# Substitutions in a nanobody against a DUF2188 domain-containing protein

The target is a DUF2188 domain-containing protein: MAAWTWRFEKADGTEVEPSLQPDEFTTQGDAESWIGEFFKELAEGGTDQVTLFEDGTKIYGPMSLHQDDPEDEPEV

The starting nanobody, numbered sequentially rather than by an antibody scheme: QLQLVESGGGLVQAGGSLRLSCTASGSYTSAGWFRQGPGKEREFVAVILVALGFPVYVDSVKGRFTISRDNAKNTLYLQMNSLKSEDTAVYYCAATTRDSSGFAYWGKGTRVTVSS

Folding the sequences together gives this model.
Amino acid sequence: MAAWTWRFEKADGTEVEPSLQPDEFTTQGDAESWIGEFFKELAEGGTDQVTLFEDGTKIYGPMSLHQDDPEDEPEV
Amino acid sequence: QLQLVESGGGLVQAGGSLRLSCTASGSYTSAGWFRQGPGKEREFVAVILVALGFPVYVDSVKGRFTISRDNAKNTLYLQMNSLKSEDTAVYYCAATTRDSSGFAYWGKGTRVTVSS
């Protein structure tokens, strides 16, 4: 069973200890949902960017936690 | 089973632009684009996390490619500007759901050829 993890980083890519330390995730989707829920607390706690790994293999990243909303969503 | 259908590939001259589309049959937590060029391994190009709307790009396309979504059509786009011959590849749409282990859902791919 693959373990999905976030690496928490400063803007220069050096690892930091996050304000929230998650367990390992069993799916990529759970990892992504978790970061979506907690990214503001992580950013306020000193994390600048995160990188996603599967069993130590980089999947994507770094993703900055300091981005503006990419666009206003259209009215529904 | 989530299905992904790409469109928009074709032949374009260097310096040109092309827009890829990927329509999904259901919901996902992230979706993005990968590409495989001649004689190369498949590589990450761009992804968007649905919950945040935050894009992630490979360095070689930053400033030239833009990933976006149209939520109403459940369609993912890749706007490719300032195309180079090195961008020649089959481009695949891929997605992750809450239950999936990795990018588990893939389109058939759309070929982009950038001529000089």
């Amino acid at each position: 069973m693959a373990a999905w993890t976030w690496r928490f980083e400063k803007a220069d890519g050096t690892e930091v200890e996050p304000s929230l330390q998650p367990d390992e995730f069993t799916t990529q989707g759970d990892a992504e949902s978790w970061i979506g829920e907690f990214f503001k607390e992580l950013a306020e706690g000193g994390t600048d960017q995160v990188t996603l790994f599967e069993d130590g293999t980089k999947i994507y990243g770094p993703m900055s936690l300091h981005q503006d909303d990419p666009e206003d969503e259209p009215e529904v | 089973q989530l299905q992904l259908v790409e469109s928009g590939g074709g032949l374009v001259q260097a310096g040109g632009s092309l827009r890829l589309s990927c329509t999904a049959s259901g919901s996902y937590t992230s979706a993005g684009w990968f590409r495989q060029g001649p004689g190369k391994e498949r590589e990450f190009v761009a992804v968007i996390l649905v919950a945040l709307g935050f894009p992630v790009y490979v360095d070689s396309v930053k400033g030239r490619f833009t990933i976006s979504r149209d939520n109403a059509k459940n369609t993912l786009y890749l706007q490719m500007n300032s195309l180079k011959s090195e961008d020649t590849a089959v481009y695949y749409c891929a997605a992750t759901t809450r239950d999936s282990s990795g990018f588990a859902y893939w389109g058939k791919g759309t070929r982009v050829t950038v001529s000089s």

All structures here are computed, and every statement about binding is a prediction drawn from them, not a measurement.

## Trial 1: p.Leu52Ile

Binder Leu52 rests against Gly36 and Phe39 of a target helix and Met63 of a target loop. What happens when it becomes its isomer, isoleucine?

Prediction: Predicted affinity is higher, and this variant becomes the running best. Ile52 touches the same three residues, so the contacts alone do not explain the gain. Branching nearer the backbone may fit this nonpolar patch better.

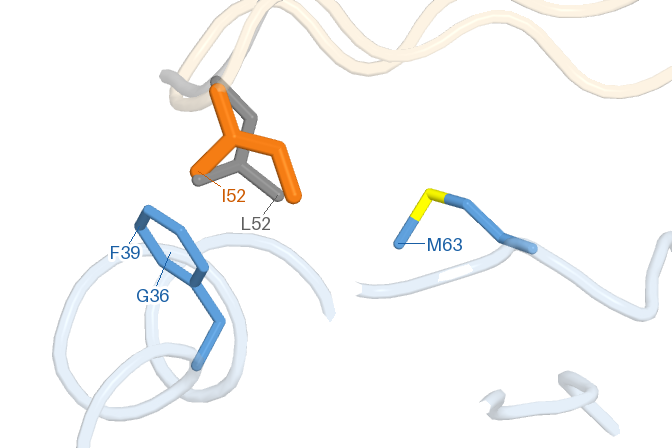
Binder p.Leu52Ile, with the old side chain gray, the new one orange, and target Gly36, Phe39 and Met63 blue. In every panel, a dashed line is a polar contact in that particular model; the description keeps to bonds found in a majority of the models.

## Trial 2: p.Val56Tyr and p.Arg98Ser

Binder Val56 lies against target Tyr60, Gly61 and Met63, while the backbone of binder Arg98 hydrogen-bonds to target Thr27. How do tyrosine at 56 and serine at 98 fare together?

Prediction: Modelled affinity is about the same, and neither is kept. Tyr56 retains valine's partners, reaches target Pro62 and hydrogen-bonds to the Gly61 backbone. Ser98 preserves the Thr27 bond, but binder Phe103 loses its packing against target Gln28 and Ile59. Gains and losses may cancel.

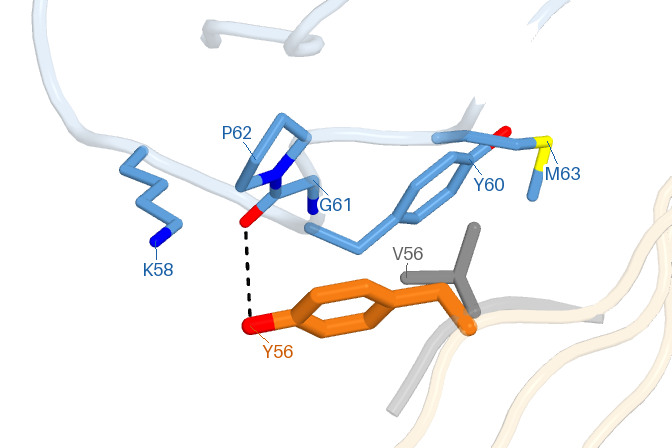
Binder p.Val56Tyr with target Lys58, Tyr60, Gly61, Pro62 and Met63.

## Trial 3: p.Phe54Met and p.Thr96Arg

Binder Phe54 sits among target Phe39, Met63, Leu65 and Gln67, and binder Thr96 touches target Gln28. What follows from methionine at 54 and arginine at 96?

Prediction: The pair is expected to reduce affinity and is dropped. Arg96 keeps Gln28 and adds a salt bridge to target Glu32, while Met54 loses Met63 and Leu65. The ring's broad packing may be worth more than the new charge pair, though neither substitution is tested alone.

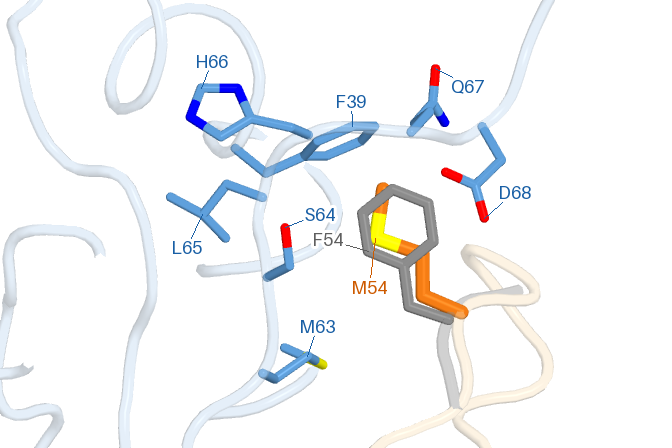
Binder p.Phe54Met with target Phe39 and the stretch from Met63 to Asp68.

## Trial 4: p.Ser30Arg

Binder Ser30 hydrogen-bonds to Glu32 on the target helix. How does a positively charged arginine do opposite this acid?

Prediction: Predicted affinity is far lower, so serine stays. The complex cannot be modelled reliably, leaving no new contacts to interpret. Arginine may be unable to position its charged tip where the short hydroxyl fits.

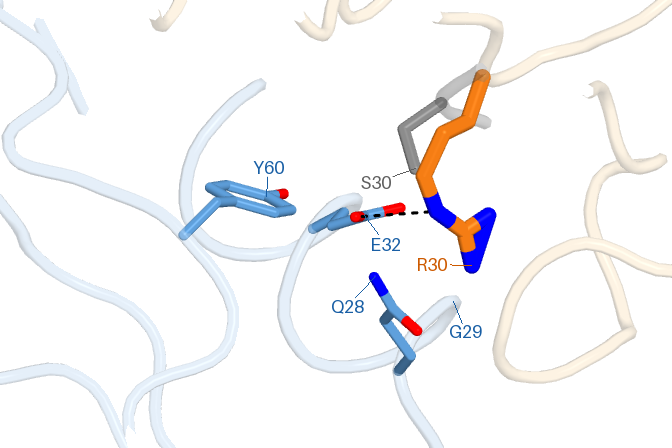
Binder p.Ser30Arg with target Gln28, Gly29, Glu32 and Tyr60.

## Trial 5: p.Val56Ile

Binder Val56 meets target Tyr60, Gly61 and Met63, where a strand runs into a loop. What does isoleucine's extra carbon do?

Prediction: It is expected to reduce affinity, and valine remains. Ile56 still touches Tyr60 and Met63 but loses Gly61. Because the larger tyrosine is tolerated in trial 2, shape seems a likelier cause than size.

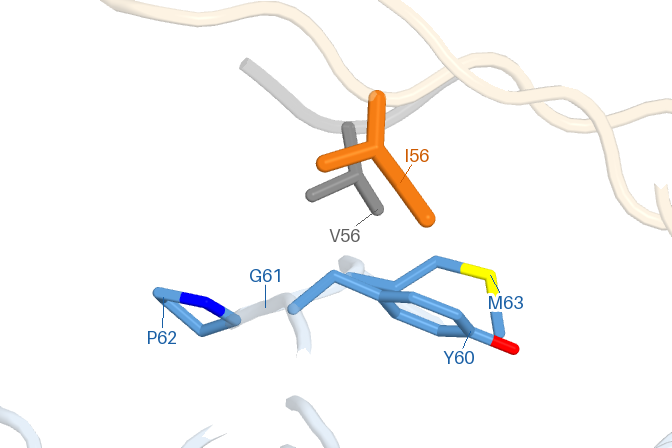
Binder p.Val56Ile with target Tyr60, Gly61, Pro62 and Met63.

## Trial 6: p.Ser30Met and p.Phe103His

Binder Ser30 bonds to target Glu32. Binder Phe103 contacts target Gln28, Ile59 and Tyr60, and its backbone hydrogen-bonds to Gln28. What if they become methionine and histidine, respectively?

Prediction: Predicted affinity hardly moves, and the running best stands. Met30 trades the hydrogen bond for packing against Glu32 and Tyr60, while His103 has no stable partner. Elsewhere, binder Thr29, Phe44 and Ala51 gain contacts as binder Phe54 and Val56 lose some. This redistribution may offset the losses.

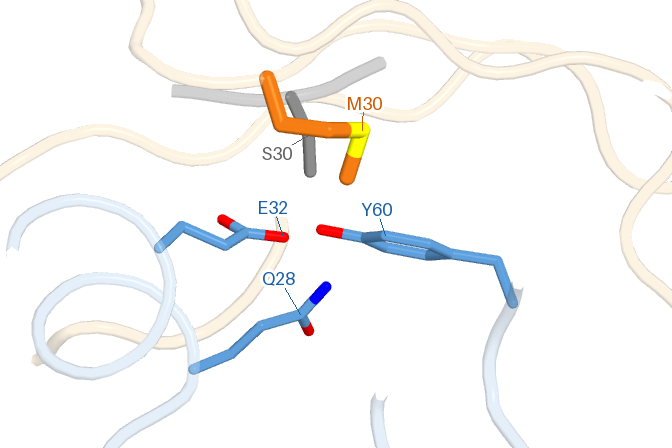
Binder p.Ser30Met with target Gln28, Glu32 and Tyr60.

## Trial 7: p.Thr97His

Binder Thr97 only grazes target Gly29. Does a histidine ring change anything?

Prediction: Affinity is expected to stay much the same, and threonine is retained. His97 is just as marginal a neighbour of Gly29, suggesting that this side chain contributes little to the interface.

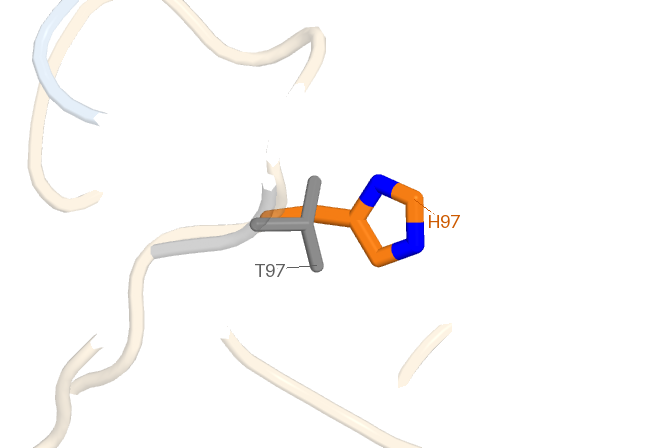
Binder p.Thr97His, with no target residue near enough to draw.

## Trial 8: p.Thr29Arg

Binder Thr29 also hydrogen-bonds to target Glu32. What is the effect of arginine here?

Prediction: Predicted affinity is lower, and the substitution is discarded. Arg29 bonds to target Ser33 instead of pairing with Glu32. Binder Thr96 picks up a bond to Glu32, but binder Phe103 loses target Ile59. The long side chain may overshoot the acid and disturb nearby packing.

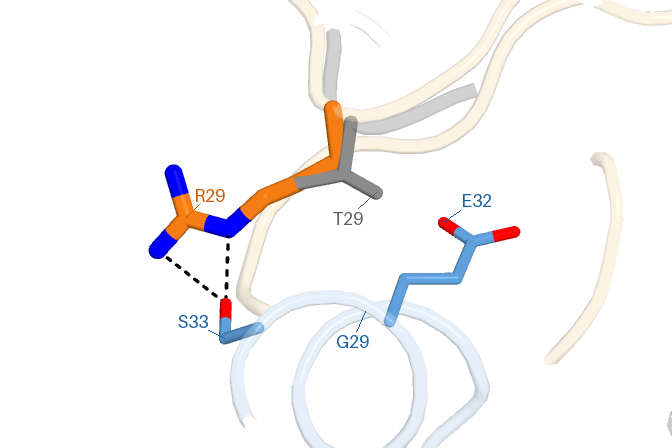
Binder p.Thr29Arg with target Gly29, Glu32 and Ser33.

## Trial 9: p.Ser30Ile

Binder Ser30 offers its hydroxyl to target Glu32. How does nonpolar isoleucine compare?

Prediction: Isoleucine is expected to reduce affinity sharply and is not adopted. No dependable bound arrangement emerges. Methionine also gives up the hydrogen bond yet is tolerated in trial 6, so the problem may be isoleucine's bulk close to the backbone.

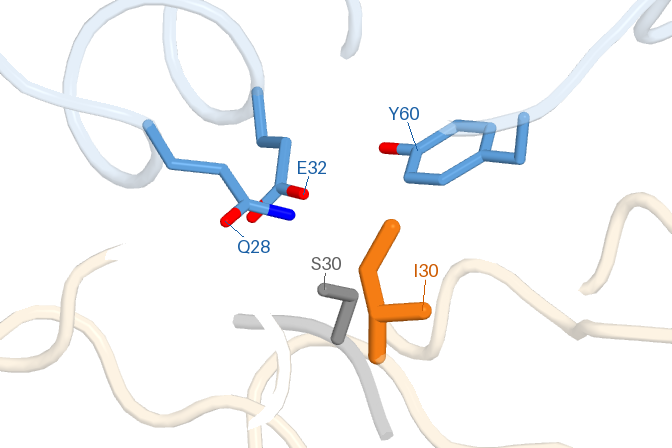
Binder p.Ser30Ile with target Gln28, Glu32 and Tyr60.

## Trial 10: p.Pro55Thr

Binder Pro55 makes only glancing contact with target loop residues Met63 and Gln67. What comes of replacing it with threonine?

Prediction: Predicted affinity is far higher, and Thr55 joins Ile52 in the running best. It hydrogen-bonds to Gln67 through both backbone and side chain. Proline has neither a backbone NH nor a hydroxyl, so threonine probably supplies the polar groups, and perhaps the flexibility, to engage the glutamine.

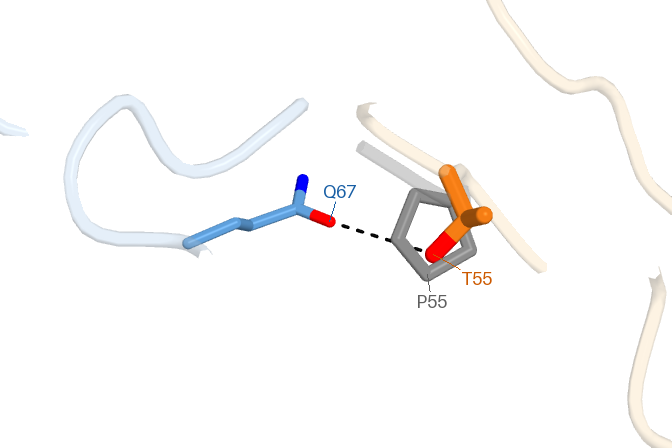
Binder p.Pro55Thr with target Gln67.

## Trial 11: p.Leu49Phe and p.Arg98Leu

Binder Leu49 touches target Glu32 and Met63. In the running best, binder Arg98 has a salt bridge to target Asp30 and a backbone bond to target Thr27. What do phenylalanine at 49 and leucine at 98 bring?

Prediction: Together they are expected to reduce affinity, so both are set aside. Phe49 keeps leucine's partners and adds target Trp6, Ile35 and Tyr60. Leu98 holds the backbone bond but loses the salt bridge. Crowding by the ring or an exposed nonpolar leucine could be responsible; the trial cannot separate them.

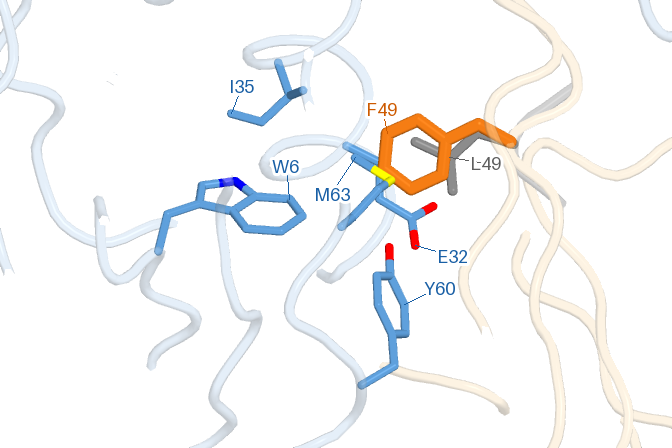
Binder p.Leu49Phe with target Trp6, Glu32, Ile35, Tyr60 and Met63.

## Trial 12: p.Leu49Ile and p.Arg98Ser

Again binder Leu49 starts against target Glu32 and Met63, with binder Arg98 linked to target Thr27 and Asp30. What about isoleucine at 49 and serine at 98?

Prediction: This pair is expected to enhance affinity, and both enter the running best. Ile49 keeps the same partners, Ser98 has no lasting target contact, and binder Ile52 loses target Phe39. These contacts do not explain the gain, and neither substitution can be credited alone. The Asp30 salt bridge does appear dispensable.

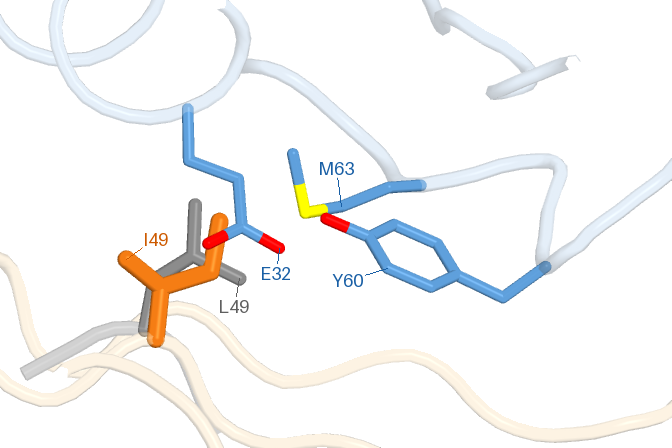
Binder p.Leu49Ile with target Glu32, Tyr60 and Met63.

## Trial 13: p.Val56Asp

Binder Val56 still covers target Tyr60, Gly61 and Met63. How does the similarly sized but charged aspartate fare?

Prediction: Predicted affinity is much lower, and valine stays. Asp56 hydrogen-bonds to the Gly61 backbone and touches Gly61 and Met63, but both it and binder Phe103 lose Tyr60. One polar bond probably cannot repay the lost packing and the cost of stripping water from a carboxylate.

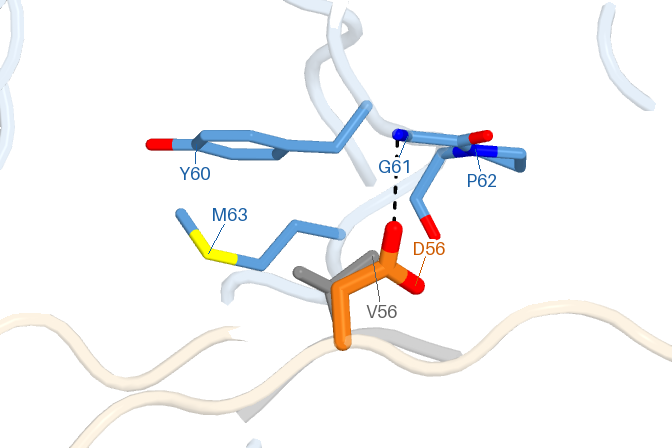
Binder p.Val56Asp with target Tyr60, Gly61, Pro62 and Met63.

## Trial 14: p.Ser101Gly

Binder Ser101 hydrogen-bonds to target Trp4 through backbone and side chain, and shares a backbone-to-backbone bond with target Gln28. What happens when glycine removes the side chain?

Prediction: Computed affinity is essentially unchanged, and the running best keeps serine. Gly101 retains only the Gln28 bond. The Trp4 bonds may therefore add little, or glycine's flexibility may compensate for their loss.

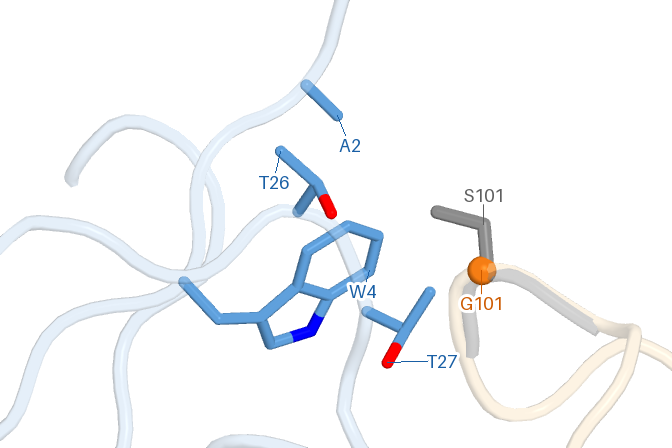
Binder p.Ser101Gly with target Ala2, Trp4, Thr26 and Thr27.

## Trial 15: p.Thr55Tyr and p.Gly102Met

Binder Thr55 bonds to target Gln67 through backbone and hydroxyl, while binder Gly102 just brushes target Trp4 and Gln28. What results from enlarging them to tyrosine and methionine, respectively?

Prediction: The combination is expected to reduce affinity greatly and is rejected. Tyr55 keeps only the backbone bond, and Met102 lies against Trp4. Binder Ser101 gains contact with target Thr27 but loses its side-chain bond to Trp4, and binder Thr96 stops packing against Gln28. From this trial alone, either substitution could be responsible.

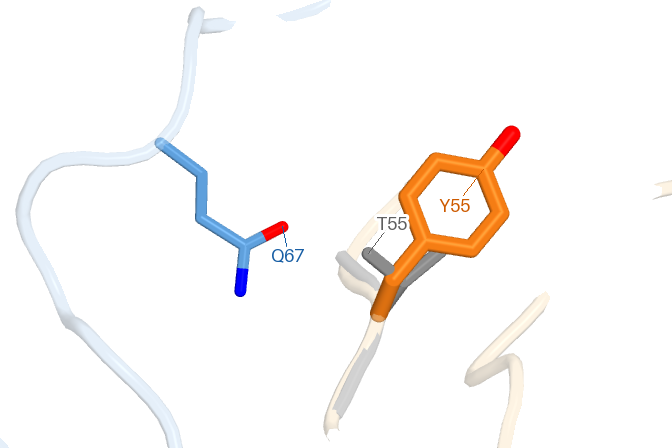
Binder p.Thr55Tyr with target Gln67.

## Trial 16: p.Gly102Met

Binder Gly102 scarcely reaches target Trp4 and Gln28. What does methionine do by itself?

Prediction: Predicted affinity is again far lower, so glycine remains. Met102 contacts Trp4, but hydrogen bonds from binder Thr96 to Gln28 and from binder Ser101 to Trp4 disappear. The added bulk probably distorts this binder loop. It suffices for a large loss, leaving the effect of Tyr55 in trial 15 unresolved.

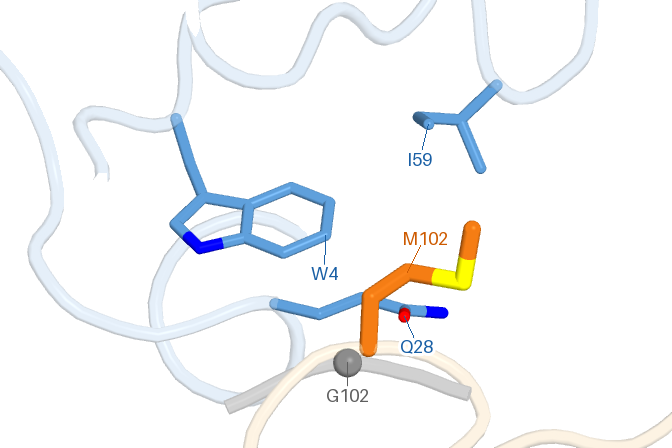
Binder p.Gly102Met with target Trp4, Gln28 and Ile59.

## Trial 17: p.Ser30Asn and p.Phe103Tyr

Binder Ser30 bonds to target Glu32, and binder Phe103 nestles against target Gln28, Ile59 and Tyr60. How do their chemical relatives, asparagine and tyrosine, perform?

Prediction: Modelled affinity is much lower, and neither is carried forward. Asn30 hydrogen-bonds to Glu32 and Tyr60, and Tyr103 keeps phenylalanine's contacts. However, binder Thr96 and Ser101 both lose hydrogen bonds to Gln28. One or both larger side chains may nudge that binder loop out of place.

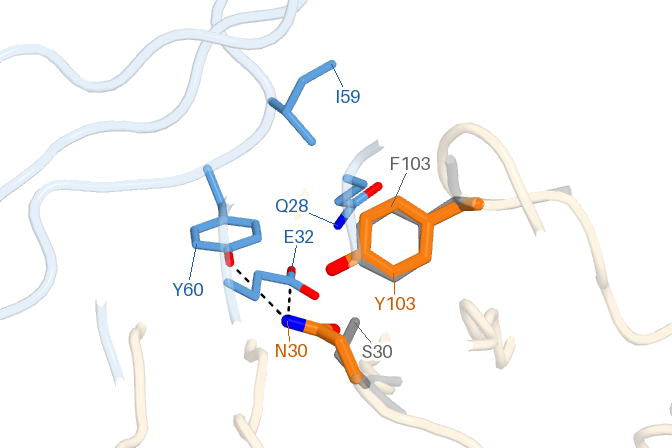
Binder p.Phe103Tyr and p.Ser30Asn with target Gln28, Glu32, Ile59 and Tyr60.

## The overall best: p.Leu49Ile, p.Leu52Ile, p.Pro55Thr and p.Arg98Ser

The design from trial 12 ranks highest, with a confidently modelled interface and far higher predicted affinity than the start.

Its sequence is: QLQLVESGGGLVQAGGSLRLSCTASGSYTSAGWFRQGPGKEREFVAVIIVAIGFTVYVDSVKGRFTISRDNAKNTLYLQMNSLKSEDTAVYYCAATTSDSSGFAYWGKGTRVTVSS

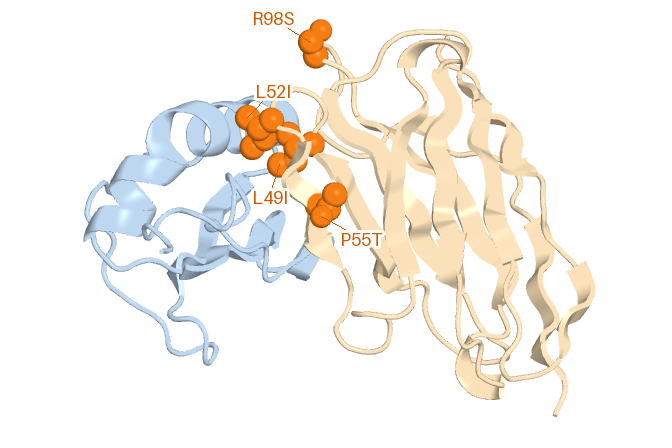
The final complex, with the target pale blue, the binder pale orange and the side chains that differ from the start as orange spheres.

## What this target wants from a binder

The predictions favor nonpolar cover across the target's helix, strand and loop. Binder Phe44, Val47, Val56 and Phe103 gather around target Tyr60, while binder Ile49, Phe54 and Val56 meet target Met63. On the binder, isoleucine is preferred to leucine at 52, and position 56 seems to need a side chain that reaches both target Tyr60 and Gly61. Binder Ile49 and Ser98 are supported only as a pair.

They also favor small polar residues at the hydrogen-bonding sites: binder Ser30 for target Glu32, binder Thr96 for target Gln28, and binder Thr55, the largest predicted gain, for target Gln67.

On the binder, the predictions argue against arginine at 29 or 30, isoleucine at 30 or 56, aspartate at 56 and methionine at 102. Extra contacts from larger side chains bring no predicted gain in these trials, and lost hydrogen bonds to target Gln28 accompany some of the largest predicted losses.